Interviewer: The target is a HigA family addiction module antidote protein from Pseudomonadota: MTRISNPPHPGETLREDVLPALGLTVTEAAAQLGVTRAALSRVLNGRAAISPEMALRIEGWLGIENGGRADLWLAEQLAYDLAQARAKGMPKVIRARA

The starting nanobody, numbered sequentially along its chain, is: QVQLQESGGGLVQPGGSLRLSCAASGFTSRFRTLYWVRQAPGEGREWVSVIYLYVGMIYYADSVKGRFTIARDNVKNTLYLLMDSLKSDDTAVYYCAAKKSMFLYGVENAHWGQGTQVTVSS

Computed backbone of the complex, before any changes:
């Protein structure tokens, strides 16, 4: 089985699964996370990346035992960003020579 | 439709080892997470280990860390749980589960297998 080639933005997981499972509105979740509603909304809609600070807020919010590990959320964001960059084609570079 | 089938359970002495298998079929959706979850008699379900398929990251519950190992065979579309140094309190029905989310809390849209019994008896 080949790996998934079109990763979703990790904000989709927050919007589609986490908030509904917790029974929270965007406003309530933003308050618990200690961010503005606008900042959280941008992440939920894939308009902003999950930053290291946001990843740490998610870790404290959900707990590592519930899948809130900061390194996990950052890895998911990285995978999304890299997949998007690859879809644009490889940049032109010169092979390194020693 | 996704189908998950566990196998490999049985009766084992304390200190023994078992390998559980979870064969997935019809698995065409965008599942992000595969779990091993267990349920002891009269207890709630306890997650045991998880692999985040998209990024390849693996985590274990503290109760099994160092004794259990999750492994995957992508060719056979099969998830394994290698259990070493088994104790009597590892006795449970073990389930394989799949979710579209990295979030372990909540069970919405989870797909579950039927379970396989592991009994560790002294």
């Amino acid at each position: 089985m080949t790996r998934i080639s079109n990763p979703p933005h990790p904000g989709e997981t927050l919007r589609e699964d986490v908030l509904p499972a917790l029974g929270l509105t965007v406003t309530e979740a933003a308050a618990q996370l200690g961010v503005t509603r606008a900042a959280l909304s941008r992440v939920l809609n894939g308009r902003a990346a999950i930053s290291p600070e946001m990843a740490l807020r998610i870790e404290g919010w959900l707990g590592i035992e519930n899948g809130g590990r900061a390194d996990l959320w950052l890895a998911e964001q990285l995978a999304y960003d890299l997949a998007q960059a690859r879809a644009k084609g490889m940049p032109k570079v010169i092979r390194a020579r020693a | 439709q996704v189908q998950l089938q566990e196998s490999g359970g049985g009766l084992v002495q304390p200190g023994g080892s078992l390998r559980l298998s979870c064969a997935a079929s019809g698995f065409t959706s965008r599942f992000r997470t595969l779990y091993w979850v267990r349920q002891a008699p009269g207890e709630g379900r306890e997650w045991v280990s998880v692999i985040y398929l998209y990024v390849g990251m693996i985590y274990y519950a503290d109760s099994v860390k160092g004794r259990f190992t999750i492994a995957r065979d992508n060719v056979k579309n099969t998830l394994y749980l290698l259990m070493d140094s088994l104790k009597s309190d590892d006795t449970a029905v073990y389930y394989c589960a799949a979710k579209k989310s990295m979030f372990l809390y909540g069970v919405e849209n989870a797909h579950w297998g039927q379970g396989t019994q592991v009994t560790v008896s002294s």

All structures and binding effects here are computed estimates, untested by experiment.

What does R30→H + M57→L + Y59→R do to the binder?

Designer: It is predicted to weaken binding greatly. Originally, M57 rests on target D71 and L72, Y59 hydrogen-bonds to target R69 and D71, and R30 has no steady partner. This candidate has no reliable binding geometry. Arginine at 59 may repel target R69, but no mutation is isolated.

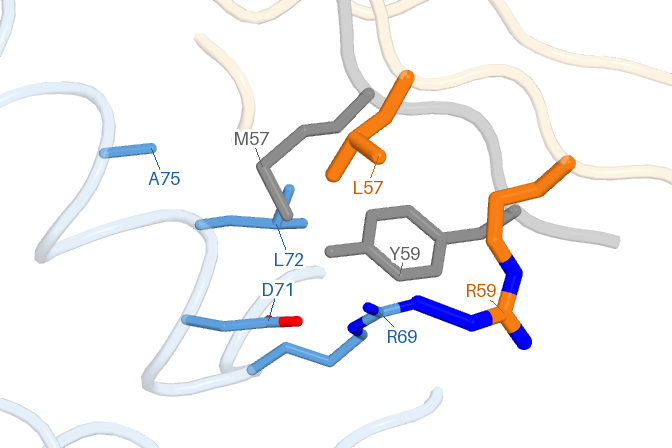
Y59→R and M57→L near target R69, D71 and L72, with old side chains gray, new ones orange and target residues blue. Only one of the repeated predictions is pictured each time, with dashes for its possible hydrogen bonds; a bond that most other predictions lack is treated as absent in the text.

Interviewer: What about R32→L + Y54→W + V55→W?

Designer: Predicted affinity decreases sharply, and the model cannot place the binder confidently. Leucine cannot reproduce R32's salt bridge to target E76 or hydrogen bond to target T13. Two tryptophans might also crowd the target surface around I4, P7 and A75.

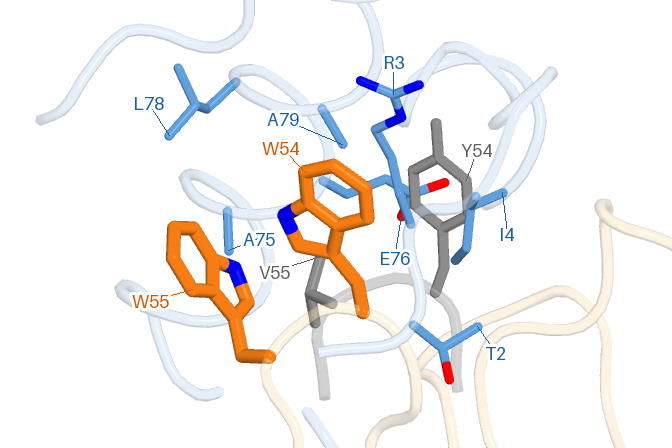
Y54→W and V55→W beside target I4, A75, E76 and A79.

Interviewer: And Y54→D?

Designer: It is predicted to strengthen binding and becomes the reference, the design that subsequent mutations build on. Tyrosine's packing against target I4, P7 and A79 gives way to a backbone hydrogen bond with target R3. Binder A24 and L34 gain contact with target M1, and binder R32 with target I4. These gains may outweigh placing a negative charge near target E76.

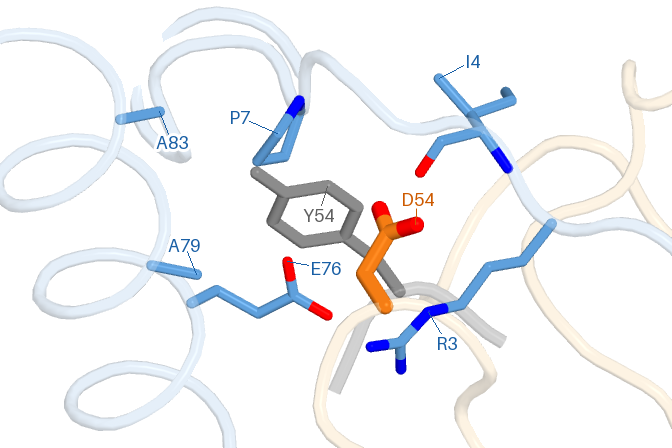
Y54→D among target R3, I4, P7 and E76.

Interviewer: How does M102→L + G106→N compare with that reference?

Designer: Predicted affinity is essentially unchanged, so the pair is not kept. Leucine retains methionine's contacts with target T13, W73 and E76 but loses L72, while N106 only grazes target A21. One hydrophobic side chain seems to stand in for another.

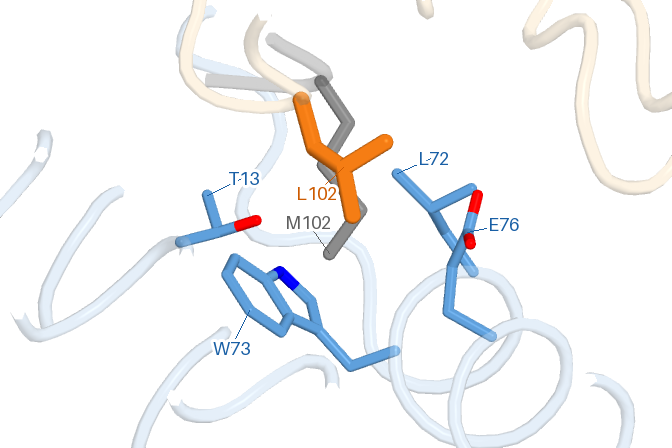
M102→L against target T13, L72, W73 and E76.

Interviewer: And G106→N alone?

Designer: It is predicted to be harmless but brings no gain, so the reference stays. Glycine has no steady target contact, and asparagine merely brushes target A21, probably too lightly to matter.

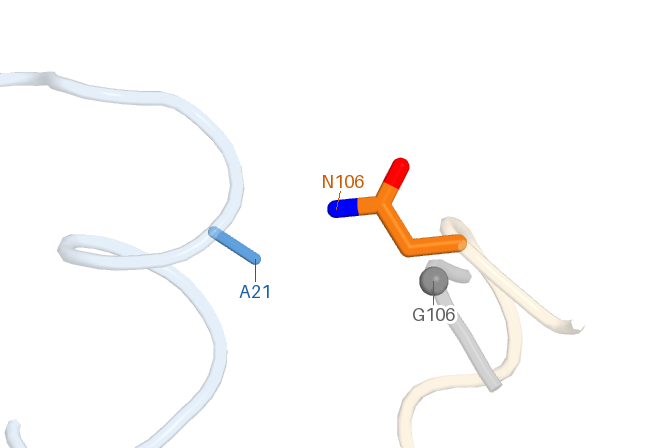
G106→N next to target A21.

Interviewer: What happens with M57→K?

Designer: The candidate is far less likely to bind, by the model. Methionine lies against target D71 and L72, whereas lysine touches target A75 instead and forms no salt bridge with D71. A nearby acid does not guarantee a lysine a partner.

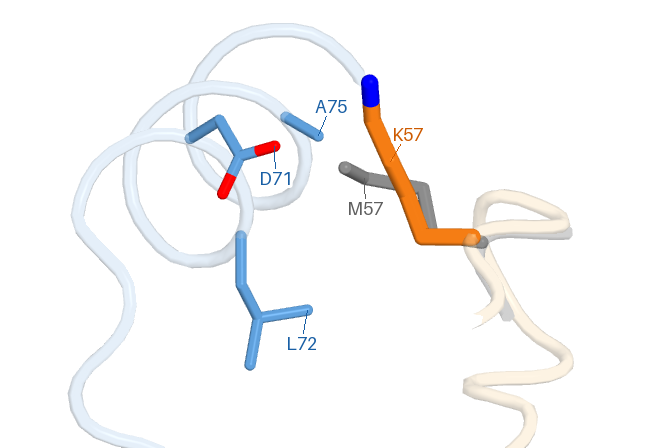
M57→K near target D71, L72 and A75.

Interviewer: How about R32→Y + L53→I + D54→H?

Designer: It underperforms badly in silico. H54 hydrogen-bonds to target E76, but Y32 loses all of arginine's contacts, including the salt bridge to that glutamate, and I53 lets go of target M1 and R3. Losing the arginine is a plausible cause, though the effects cannot be separated.

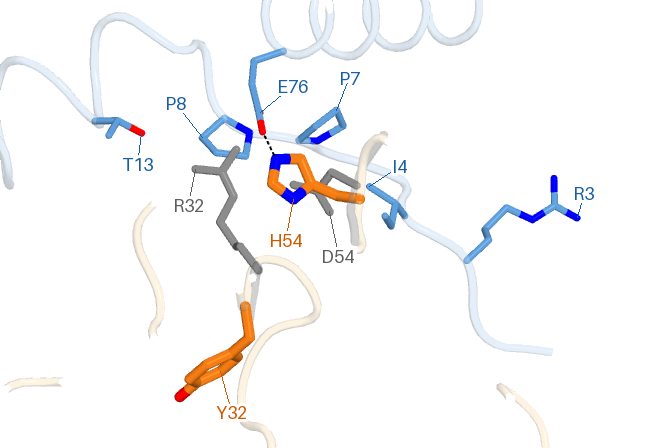
D54→H and R32→Y with target R3, P8, T13 and E76.

Interviewer: What comes of S29→M + V55→N?

Designer: Predicted affinity decreases steeply. Position 29 only skims the target either way. N55 keeps valine's contact with target A75 and trades packing on target E76 for a hydrogen bond. That bond may not repay the cost of stripping water from an amide, although M29 could also contribute.

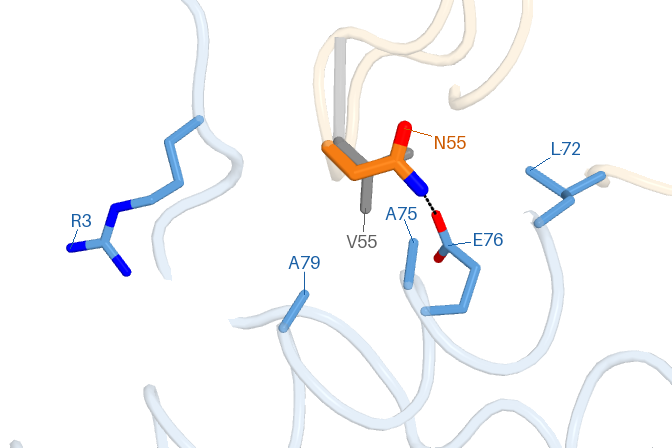
V55→N beside target A75 and E76.

Interviewer: And M57→F?

Designer: It is predicted to weaken binding. Phenylalanine keeps methionine's contacts with target D71 and L72 and adds A75, so the contacts do not explain the loss. Perhaps a flexible, uncharged chain fits here better than a rigid ring.

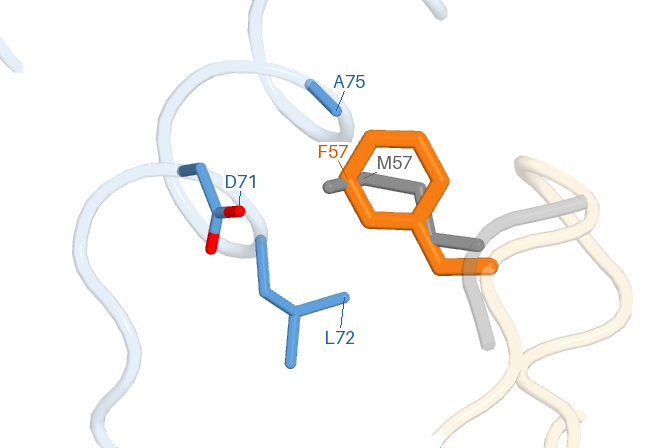
M57→F against target D71, L72 and A75.

Interviewer: What does Y52→V do?

Designer: It is predicted to be very harmful. The tyrosine leans on target L72, and with valine no dependable complex emerges. Valine is hydrophobic too, but is probably too short to fill the ring's space.

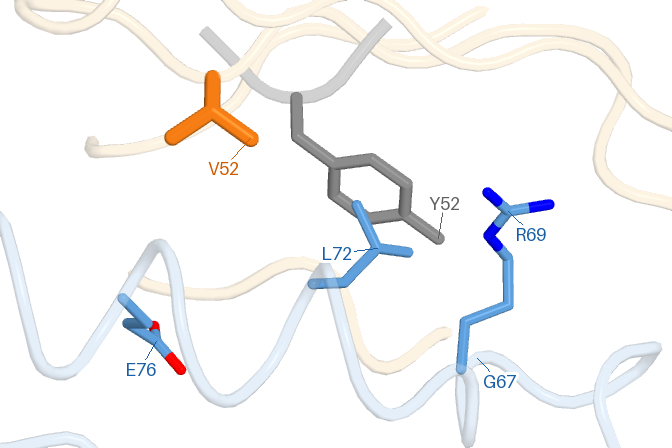
Y52→V near target R69 and L72.

Interviewer: How does D54→Y + M102→L + G106→N fare?

Designer: It outperforms the reference in silico and replaces it. Y54 exchanges the bond to target R3 for packing on I4, P7 and P8. The L102 backbone hydrogen-bonds to target T13, and N106 settles against target A21. Binder R32 also gains bonds to the target backbone at P8 and H9, and binder R30 pairs with target E12. The mutations at 102 and 106 are neutral alongside D54, so the preference at 54 appears to depend on them.

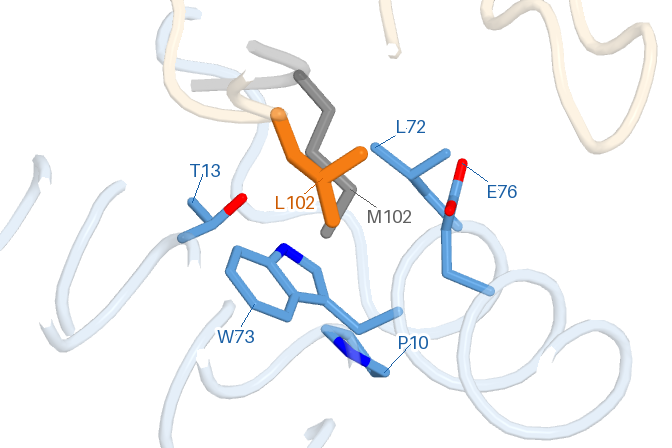
M102→L among target T13, W73 and E76.

Interviewer: From there, what about R32→Y + Y54→H + F103→Y?

Designer: This is predicted to weaken binding severely. Y32 loses arginine's hydrogen bonds and salt bridges, and H54 leaves the target's prolines for E76. Y103 keeps target A21 and N66 but loses D17, V18 and L62. Its hydroxyl may suit that largely nonpolar patch poorly, but any of the three could be responsible.

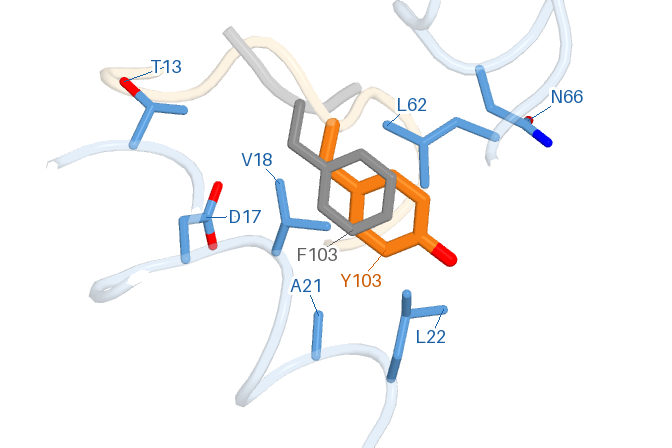
F103→Y with target V18, A21, L62 and N66.

Interviewer: And S29→I + Y54→Q?

Designer: By the model, binding becomes much less likely, and the binder's placement is uncertain. S29 has no stable target contact, so suspicion falls on removing the ring that covers target I4, P7 and P8, though I29 is not cleared.

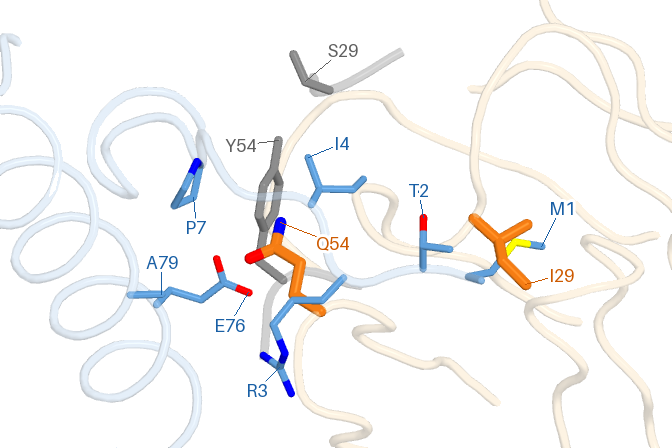
Y54→Q and S29→I, overlaid on the earlier design's pose, near target I4 and P7.

Interviewer: What is the effect of S101→T?

Designer: A large decrease in predicted affinity. Both side chains touch and hydrogen-bond to target D17, so local contacts offer no explanation. Elsewhere, binder R32 loses its bonds to the target backbone at P8 and H9, suggesting that the extra methyl group shifts how the binder sits.

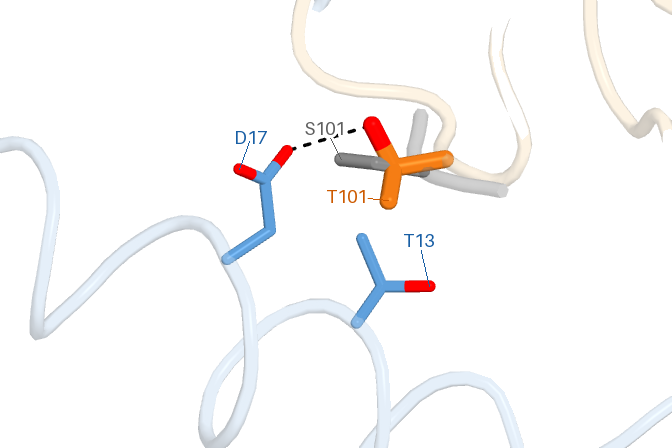
S101→T beside target T13 and D17.

Interviewer: What about R32→W + M57→V?

Designer: The pair underperforms heavily in silico, with no trustworthy bound arrangement. Tryptophan cannot replace arginine's salt bridges to target E12 and E76, and valine may fall short of target D71 and L72, which methionine reaches. Their shares of the loss are unknown.

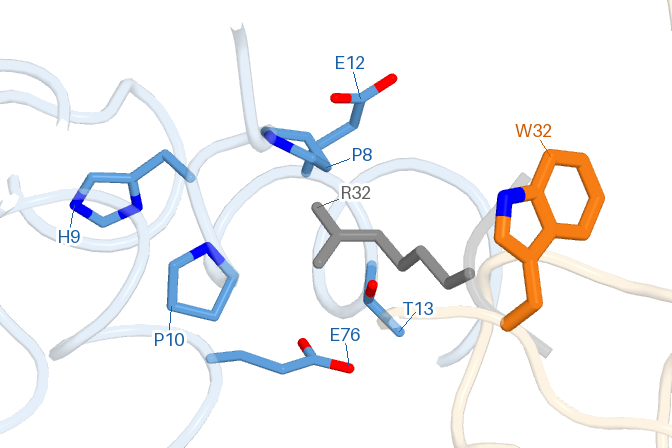
R32→W among target P8, H9, E12 and E76.

Interviewer: And K99→G?

Designer: It is predicted to be harmful. Lysine forms a salt bridge with target D17, while glycine makes no lasting contact. Binder S101 and F103 also lose a hydrogen bond and packing, respectively, with that aspartate, so the lysine may help organize the loop around it.

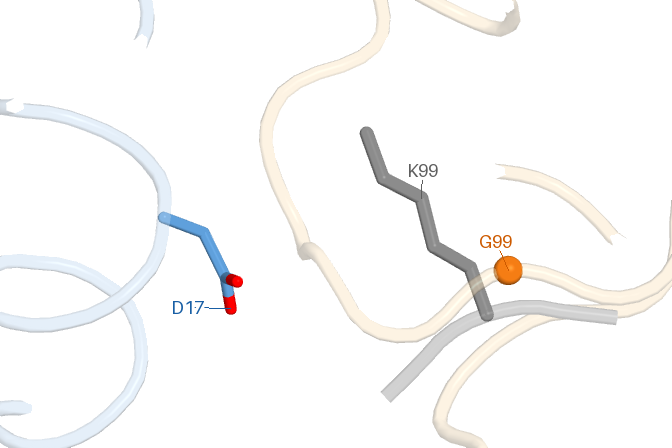
K99→G near target D17.

Interviewer: How does V55→F do?

Designer: Predicted affinity decreases greatly. Phenylalanine keeps target A75 but contacts L78 in place of E76, and the salt bridge between binder R30 and target E12 disappears. The ring may be too bulky for valine's place against this helix.

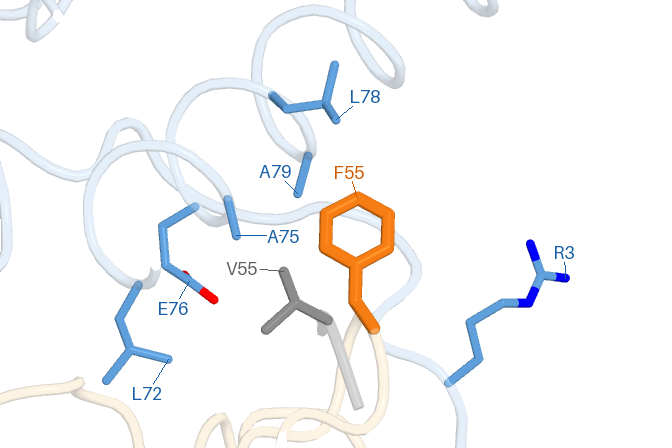
V55→F beside target A75, E76 and L78.

Interviewer: What about Y54→W?

Designer: It is predicted to be harmless, without improving on the reference, so tyrosine stays. Tryptophan keeps target P7 and exchanges I4 and P8 for N6. This target loop seems to accept either broad aromatic face.

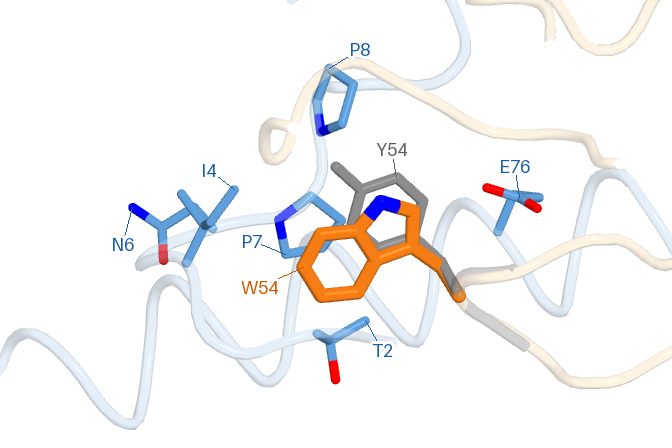
Y54→W with target I4, N6, P7 and P8.

Interviewer: And L102→G + F103→W?

Designer: Predicted affinity increases, and both mutations are kept. G102 gives up leucine's packing but preserves the backbone hydrogen bond to target T13. W103 holds target D17, V18, L62 and N66 and reaches L22 instead of A21. Glycine may give the larger ring room to settle, though neither mutation appears alone.

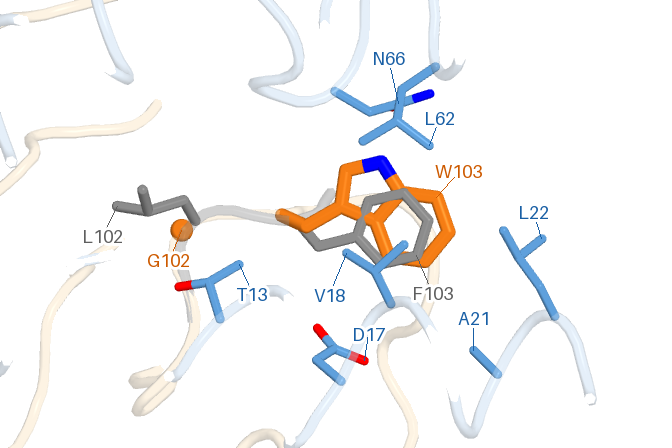
F103→W and L102→G among target T13, V18, L22 and L62.

Interviewer: Which design is best overall?

Designer: That candidate, which far outperforms the start in silico. Its net mutations are M102→G + F103→W + G106→N, giving: QVQLQESGGGLVQPGGSLRLSCAASGFTSRFRTLYWVRQAPGEGREWVSVIYLYVGMIYYADSVKGRFTIARDNVKNTLYLLMDSLKSDDTAVYYCAAKKSGWLYNVENAHWGQGTQVTVSS

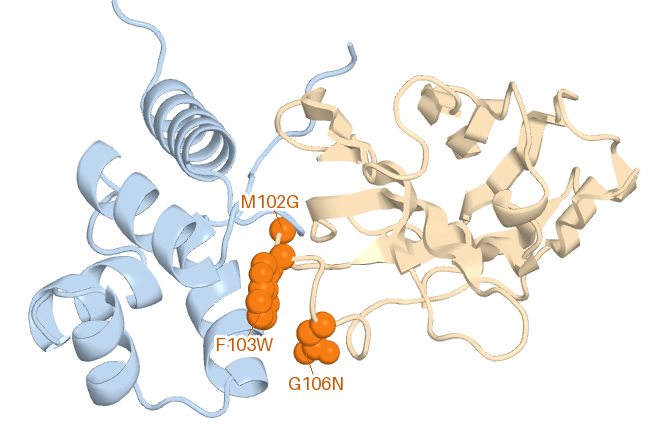
The final complex, with the target pale blue, the binder pale orange and side chains that differ from the start as orange spheres.

Interviewer: So what does this target want from a binder?

Designer: The predictions favor positive and polar partners for its acidic residues. Binder R32 pairs with target E76 and hydrogen-bonds to target T13 and the backbone of P8 and H9. Binder K99, S101 and N106 gather around target D17.

They also favor well-fitted nonpolar packing. Binder W103, alongside G102, covers target V18, L22 and L62. Binder Y52, M57 and Y59 surround target L72, and compact V55 meets target A75. With the remodeled CDR3 loop, an aromatic ring at binder position 54 suits target P7, although aspartate does better in the starting context.

By the model, the binder mutations to avoid are shrinking Y52, enlarging V55, branching S101, removing the K99 side chain, and putting lysine or phenylalanine at 57. Every candidate lacking R32 also fares far worse, though always with other mutations present.